Engineer: How does a small protein cover a broad, methionine-rich sheet while also suiting the lysine and arginines at its rim? That is the problem posed by this site on a DUF3617 domain-containing protein from Sphingomonas.

The target sequence is: MNRLLAAAPLLLVLPAATSSLPIQPGKWQSIVTITDMQSPRMPRGVGAAMRAHPTTVTACVTAVQAANGPRAVLQGSNGKCRYTSFNATGGRLSSVMVCAFASGTMTVTSNGGYTATTMDVSGSSVSTGRMQMTSKTHTSARRLGGC

The starting minibinder, 64 residues long, is: MKELKKVIKILEEYLDQIDEIMSSISPDAYGYPGFVDINMLKAFKEQMERLKKELEEELEEEEE

The two are predicted to dock like this:
């Protein structure tokens, strides 16, 4: 004979780790550096020229974007790119994005870390067809405040 | 002269392909840091446009 006790289970709120990126909404700045770029169609100096100039991207991240995450937003567009994998759990991000275009494909692989207010991510890309290129990038991003 | 024109042409081809990809992505996605891969495409576009402009200016100087 067993004791019954229907203890109410503690509800565990699991994050939607595979489809969201739990960063704080607000004004973000990303600095993207092309750390390597090679193409059989271009002279070696092109890679060096691309490395000399980091790109700064600033944008407001809305609460909706933060809640939906990049995979859901990209899937909602009628675009040429899709994530074949995306994982953002425990402060680590990994993803593979494939873009199809008329003359070939581009595959981008990304790995890095995040907090609610920062990101540090390394990327590599391989494209085929007329855009014959491989590259490596580094992204450092941080939240600057409210919009 | 011939080398500069070739690189400029290839940059134009690469920029056209990048623009094709980016035109298929919602404008709301640009700049969102969670779209690291899309921000990478923006960096390629910006730096390729910068380099193409610099090479075009160099070409004009050499043709004069």
């Amino acid at each position: 004979m067993n004791r019954l006790l229907a203890a109410a289970p503690l509800l565990l709120v699991l994050p939607a780790a595979t489809s969201s990126l739990p960063i704080q909404p607000g004004k973000w700045q990303s600095i993207v550096t092309i750390t390597d770029m090679q193409s059989p169609r271009m002279p070696r100096g092109v890679g060096a020229a691309m490395r000399a100039h980091p790109t700064t991207v600033t944008a407001c991240v809305t609460a909706v974007q933060a809640a939906n995450g990049p995979r859901a937003v990209l899937q909602g567009s009628n675009g040429k790119c899709r994530y074949t994998s995306f994982n953002a759990t425990g402060g680590r991000l990994s993803s593979v994005m494939v873009c199809a275009f008329a003359s070939g494909t581009m595959t981008v692989t990304s790995n890095g870390g995040y907090t609610a207010t920062t990101m540090d991510v390394s990327g590599s890309s391989v494209s085929t067809g007329r855009m014959q290129m491989t590259s490596k990038t580094h992204t450092s991003a941080r939240r600057l405040g409210g919009c | 002269m011939k080398e500069l024109k070739k690189v400029i042409k290839i940059l134009e081809e690469y920029l056209d392909q990048i623009d094709e990809i980016m035109s298929s992505i919602s404008p709301d996605a640009y700049g969102y840091p969670g779209f690291v891969d899309i921000n990478m495409l923006k960096a390629f576009k910006e730096q390729m446009e910068r380099l193409k402009k610099e090479l075009e200016e160099e070409l004009e100087e050499e043709e004069e």

Analyst: The binder meets the site with two helices and the loop between them. Every structure and outcome here is a computed prediction, not a laboratory measurement.

Engineer: Compare E20Q's neighbourhood first: which binds more tightly, the E20→Q + S24→D mutant or the starting design?

Analyst: Neither; they look equivalent in the prediction, so the start remains the running best. In the first helix, Q20 gives up a salt bridge to target K80 and a hydrogen bond to the backbone of target A102. D24 forms its own bridge to that lysine, which may compensate.

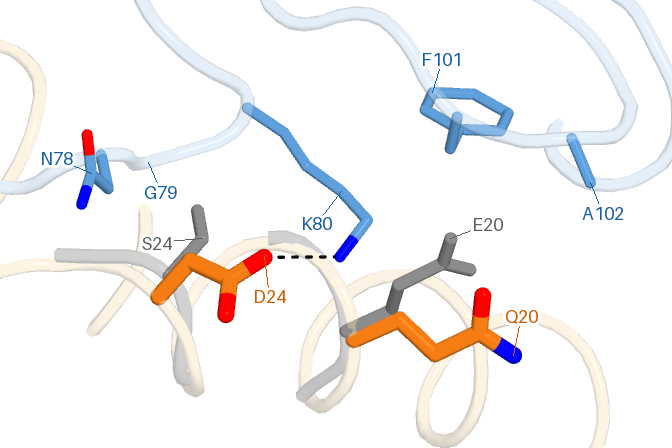
E20→Q + S24→D near target K80, F101 and A102, with old side chains gray, new ones orange and target residues blue. Dashes in these pictures mark polar contacts in a single prediction; the text counts only contacts that most of the models share.

Engineer: Does M40→S + K42→F + F44→L enhance affinity over the running best?

Analyst: No, predicted affinity is comparable. In the second helix, S40 leaves target V108 and S125 but hydrogen-bonds to T137. The binder's L44 still covers target I34 and M133, and F42 adds contact with target T55. Gains and losses may cancel.

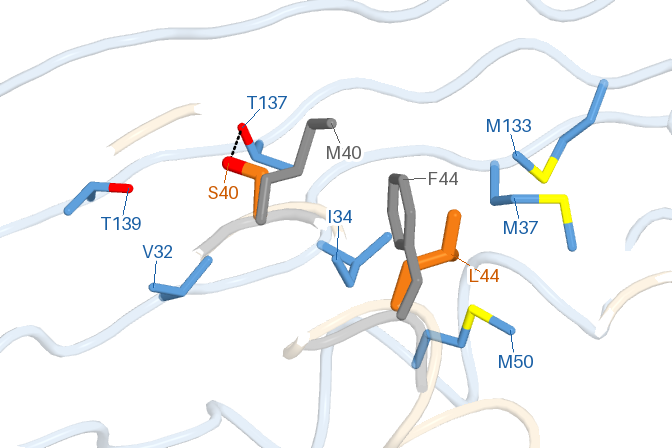
M40→S + F44→L beside target I34, M133 and T137.

Engineer: Characterise the effect of E46→P + Q47→D.

Analyst: Very unfavourable: predicted binding suffers badly. Binder Q47 hydrogen-bonds to target T55 and the H53 backbone, while the shorter aspartate does neither. P46 only grazes target T55, and proline, lacking an amide hydrogen, may disrupt the second helix. Either mutation could be responsible.

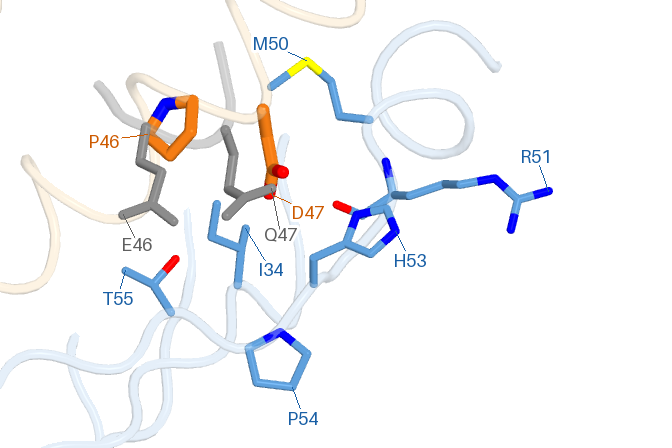
E46→P + Q47→D near target I34, M50, H53 and T55.

Engineer: Would you keep N39→F + E46→R or drop it?

Analyst: Either way; modelled binding doesn't shift, and the running best stays. F39 rests against target S30, V57 and A59, where asparagine hardly engages, and R46 hydrogen-bonds to the backbone of target T56. Meanwhile binder E20 loses its bridge to target K80, perhaps offsetting those gains.

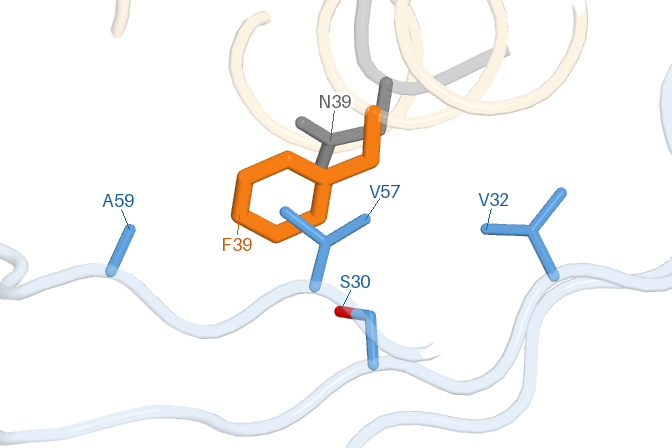
N39→F beside target S30, V32, V57 and A59.

Engineer: What happens to affinity with Y14→Q + N39→W?

Analyst: Predicted affinity falls. Binder Y14 lies among target R41, M42, M131 and M133, hydrogen-bonding to S39 and the Q132 backbone. Glutamine retains only the M42 and M131 contacts, while W39 leans on target S30. Losing the ring may be the cost, but the tryptophan could contribute.

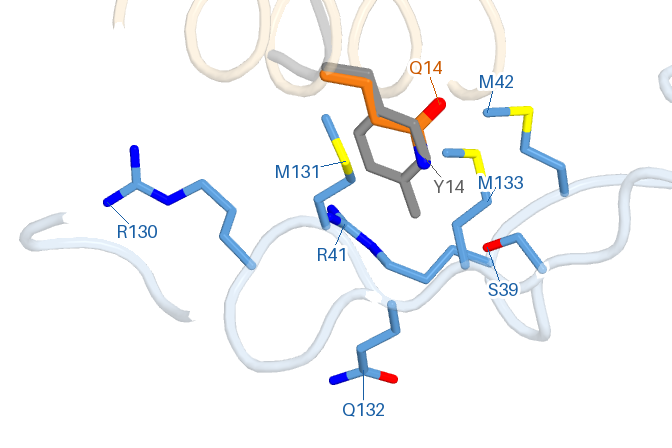
Y14→Q among target S39, M42, M131 and M133.

Engineer: If E13→D + L41→E were built, would it beat the running best?

Analyst: Probably not; it is expected to fall short. D13 preserves the salt bridges to target R41 and R130. Binder E41 still meets target M106, but puts a carboxylate where leucine matched a nonpolar surface. Stripping water from that charge is a plausible penalty.

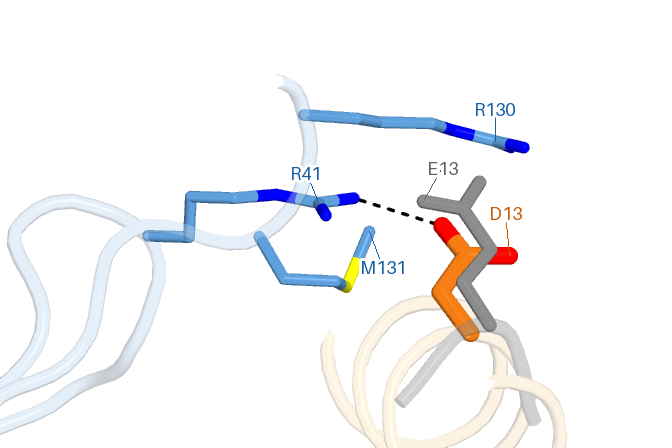
E13→D with target R41, R130 and M131.

Engineer: Which binds more tightly, L11→Q + Y32→N or the running best?

Analyst: Neither, as modelled. Q11 still touches target M42. In the loop, N32 keeps target V61 but loses P70 and the hydrogen bond to the Q65 backbone, suggesting that this tyrosine is dispensable.

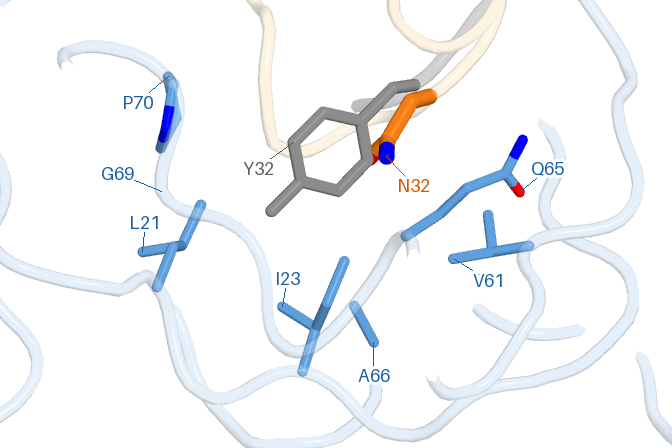
Y32→N near target V61, Q65 and P70.

Engineer: Does Y14→F + Q17→D show enhanced affinity?

Analyst: Yes, predicted affinity is enhanced, and this mutant becomes the running best. F14 sheds the tyrosine's hydrogen bonds but stays among target M42, M131 and M133. D17 keeps the hydrogen bond to target S103 and adds a salt bridge to R130. A nonpolar ring suits methionines and a carboxylate suits arginine, though neither mutation can be credited alone.

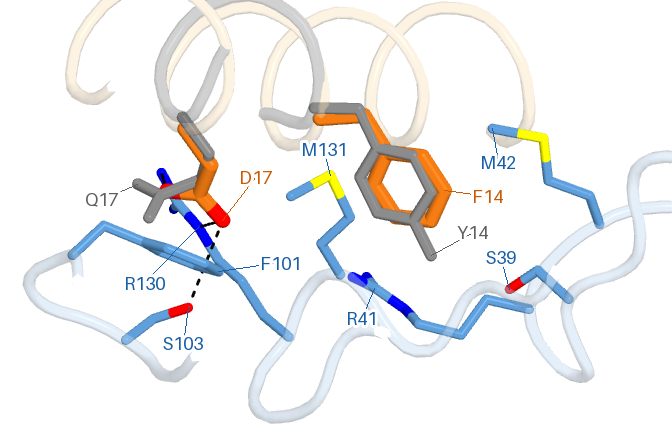
Y14→F + Q17→D with target M42, S103, R130 and M131.

Engineer: On that new background, how would you characterise Y30→I + P33→A?

Analyst: Neutral: computed binding is unaltered. Loop residue 30 goes from no stable contact to brushing the target. At the start of the second helix, residue 33 trades target I23, W28 and V61 for F86 and L93, one hydrophobic patch for another.

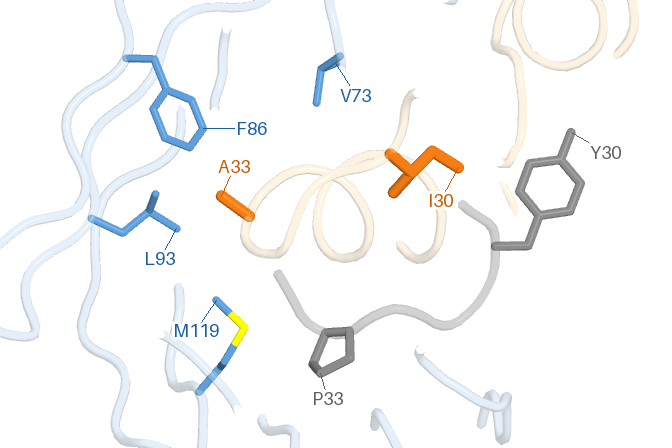
Y30→I + P33→A near target V73, F86 and L93, with the old binder laid onto the new pose.

Engineer: Keep or drop E13→K + D16→S + E20→V?

Analyst: Drop it; predicted binding suffers. K13 loses the salt bridge to target R41, V20 loses the one to target K80, and S16 no longer skims target R130. Removing so much negative charge from the first helix probably spoils its match to the basic rim.

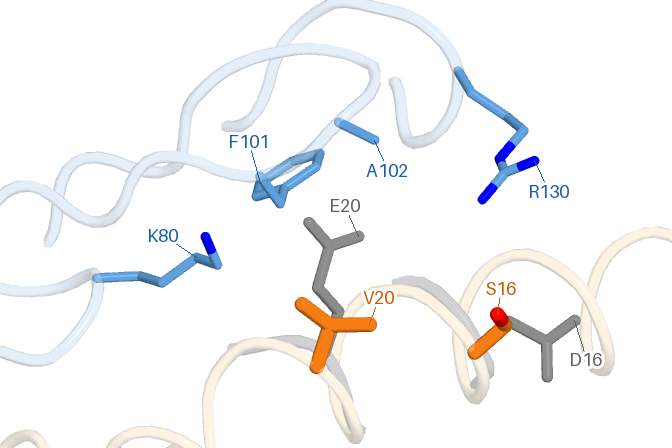
D16→S + E20→V near target K80, F101, A102 and R130.

Engineer: How does affinity respond to F14→E + E20→K?

Analyst: It falls sharply in the prediction. E14 loses target S39 and M133 and sets a charge against M42 and M131. Binder K20 replaces the salt bridge to target K80 with a like charge nearby. Both look chemically mismatched, and their shares can't be separated.

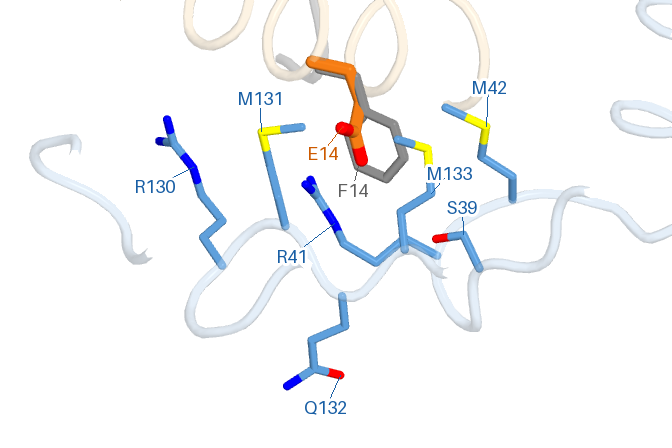
F14→E among target S39, M42, M131 and M133.

Engineer: Would a V7→P + L41→K mutant outdo the running best?

Analyst: Probably not; its modelled binding is weaker, and the binder shifts on the target. P7 still meets target P43, though proline may strain the first helix. K41 leaves target M106 and only grazes M97, C99 and V108. Mutants with either charge at binder position 41 fare worse, suggesting a hydrophobic preference, although each carries another mutation.

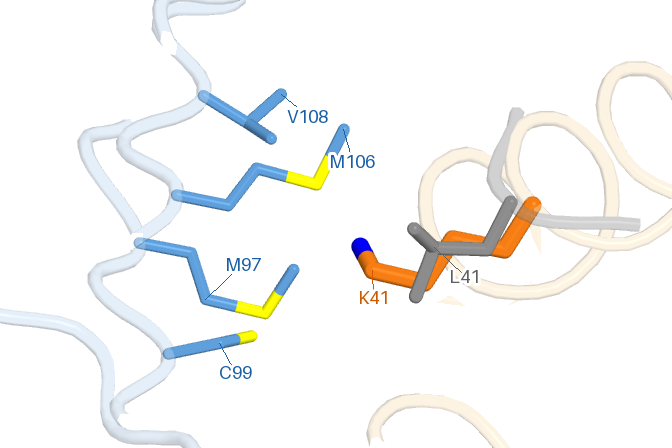
L41→K beside target M97, C99, M106 and V108.

Engineer: Set S24→A + A29→G + N39→A against the running best: which is tighter?

Analyst: They look equivalent in the prediction. A24 loses serine's hydrogen bond to the backbone of target K80 but stays against that residue. G29 makes only glancing contact, and A39 still meets target V57. The replaced side chains seem to contribute little.

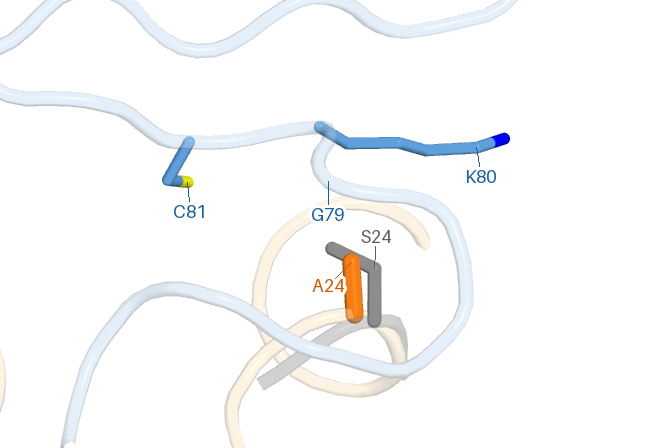
S24→A next to target G79, K80 and C81.

Engineer: Is affinity enhanced by Q47→R + L51→V?

Analyst: No, it is predicted to be comparable. R47 exchanges hydrogen bonds to target H53 and T55 for ones to the A49 and M50 backbones. The smaller V51 keeps target A49 but loses V46 and M50. A long hydrogen-bond donor can apparently stand in for binder Q47.

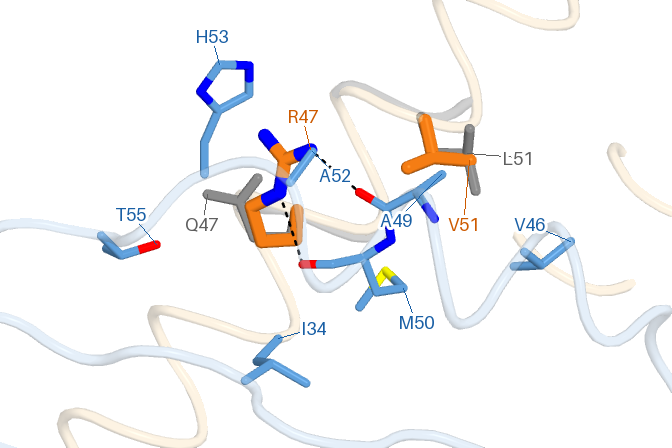
Q47→R + L51→V near target A49, M50, H53 and T55.

Engineer: What is the effect of P33→L + V36→I?

Analyst: Neutral: modelled binding is unchanged. L33 moves to target F86, L93, Y114 and M119, while I36 keeps target M119 and V121 but loses T139. Both remain nonpolar residues on nonpolar surface, which may explain the tolerance.

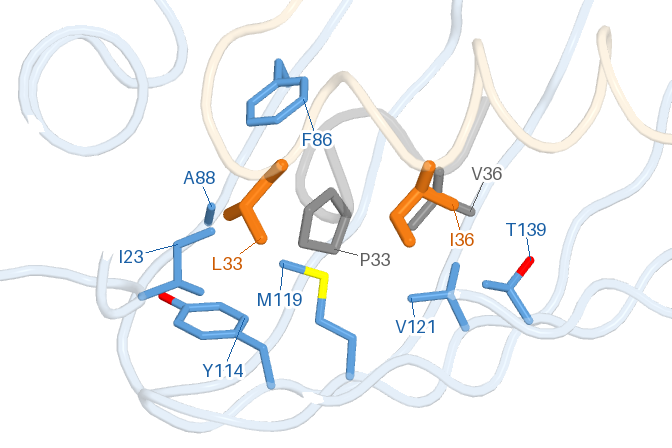
P33→L + V36→I near target F86, Y114, M119 and V121, with the old binder laid onto the new pose.

Engineer: Would you keep F14→N + F35→M?

Analyst: Either way; predicted binding doesn't move, so the running best stands. N14 retains only target M131, while binder M35 keeps target P70 and L74 and swaps V73 for Y83. The contacts don't explain why losing the ring at binder position 14 is tolerated here, but it cannot be called essential.

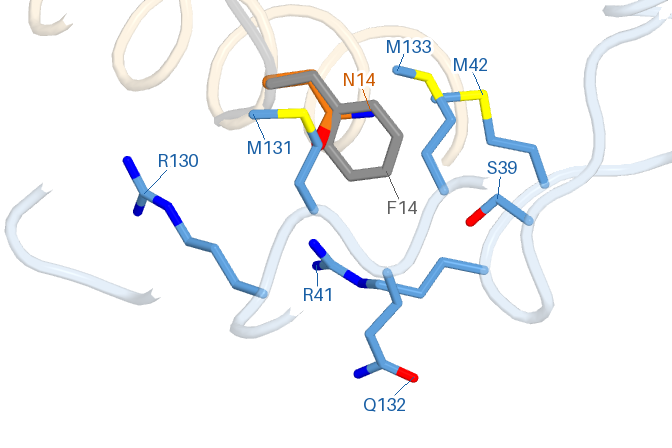
F14→N among target S39, M42, M131 and M133.

Engineer: What happens to affinity when Y30→I + Y32→G + M40→I is introduced?

Analyst: Predicted affinity rises, making this the running best. I30 just brushes target Q65, G32 forms a backbone-to-backbone hydrogen bond with that residue, and I40 keeps only target V108. Their neighbours rearrange: binder F35 leaves target P70 and V73 for I23, W28, M119 and A141. Glycine's flexibility may let the loop and second helix settle differently, but no mutant isolates it.

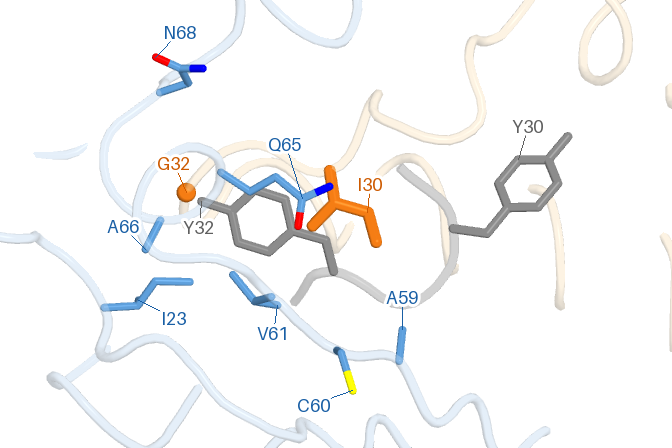
Y30→I + Y32→G near target I23, V61 and Q65, with the old binder laid onto the new pose.

Engineer: Which design is best overall?

Analyst: The one carrying Y14→F + Q17→D + Y30→I + Y32→G + M40→I. It is predicted to bind better than the start, and its interface is modelled with confidence.

Its sequence is: MKELKKVIKILEEFLDDIDEIMSSISPDAIGGPGFVDINILKAFKEQMERLKKELEEELEEEEE

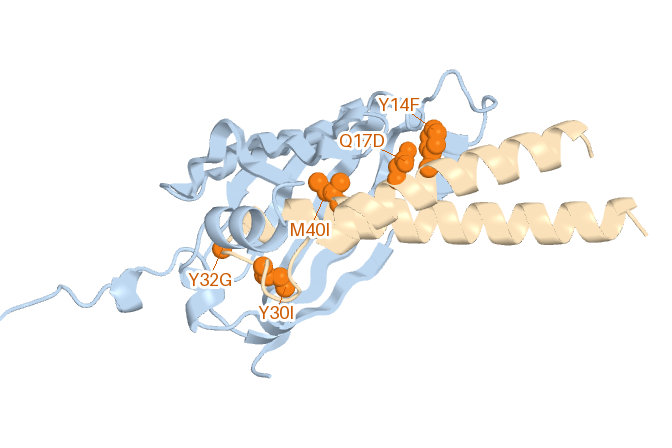
The whole final complex, with the target pale blue, the binder pale orange and side chains that differ from the start as orange spheres.

Engineer: So what does this target want from a binder?

Analyst: The predictions favour a hydrophobic centre with an acidic edge, though the mutations come in groups, so each position's role is an inference. On the first helix, binder E13, D17 and E20 pair with target R41, R130 and K80 respectively. Phenylalanine at binder position 14 suits the surrounding methionines, although asparagine is tolerated in one combination.

On the second helix, they favour nonpolar side chains at 35, 36, 41 and 44, and a long hydrogen-bond donor at 47. Binder D37, never varied, hydrogen-bonds to target Y83, S95 and S110. The best design pairs glycine at 32 with isoleucine at 40, while positions 24, 33 and 39 accept several residues.

They disfavour combinations that put charge at binder position 14 or 41, strip the first helix of its target-facing acids, or place proline at 46 beside aspartate at 47.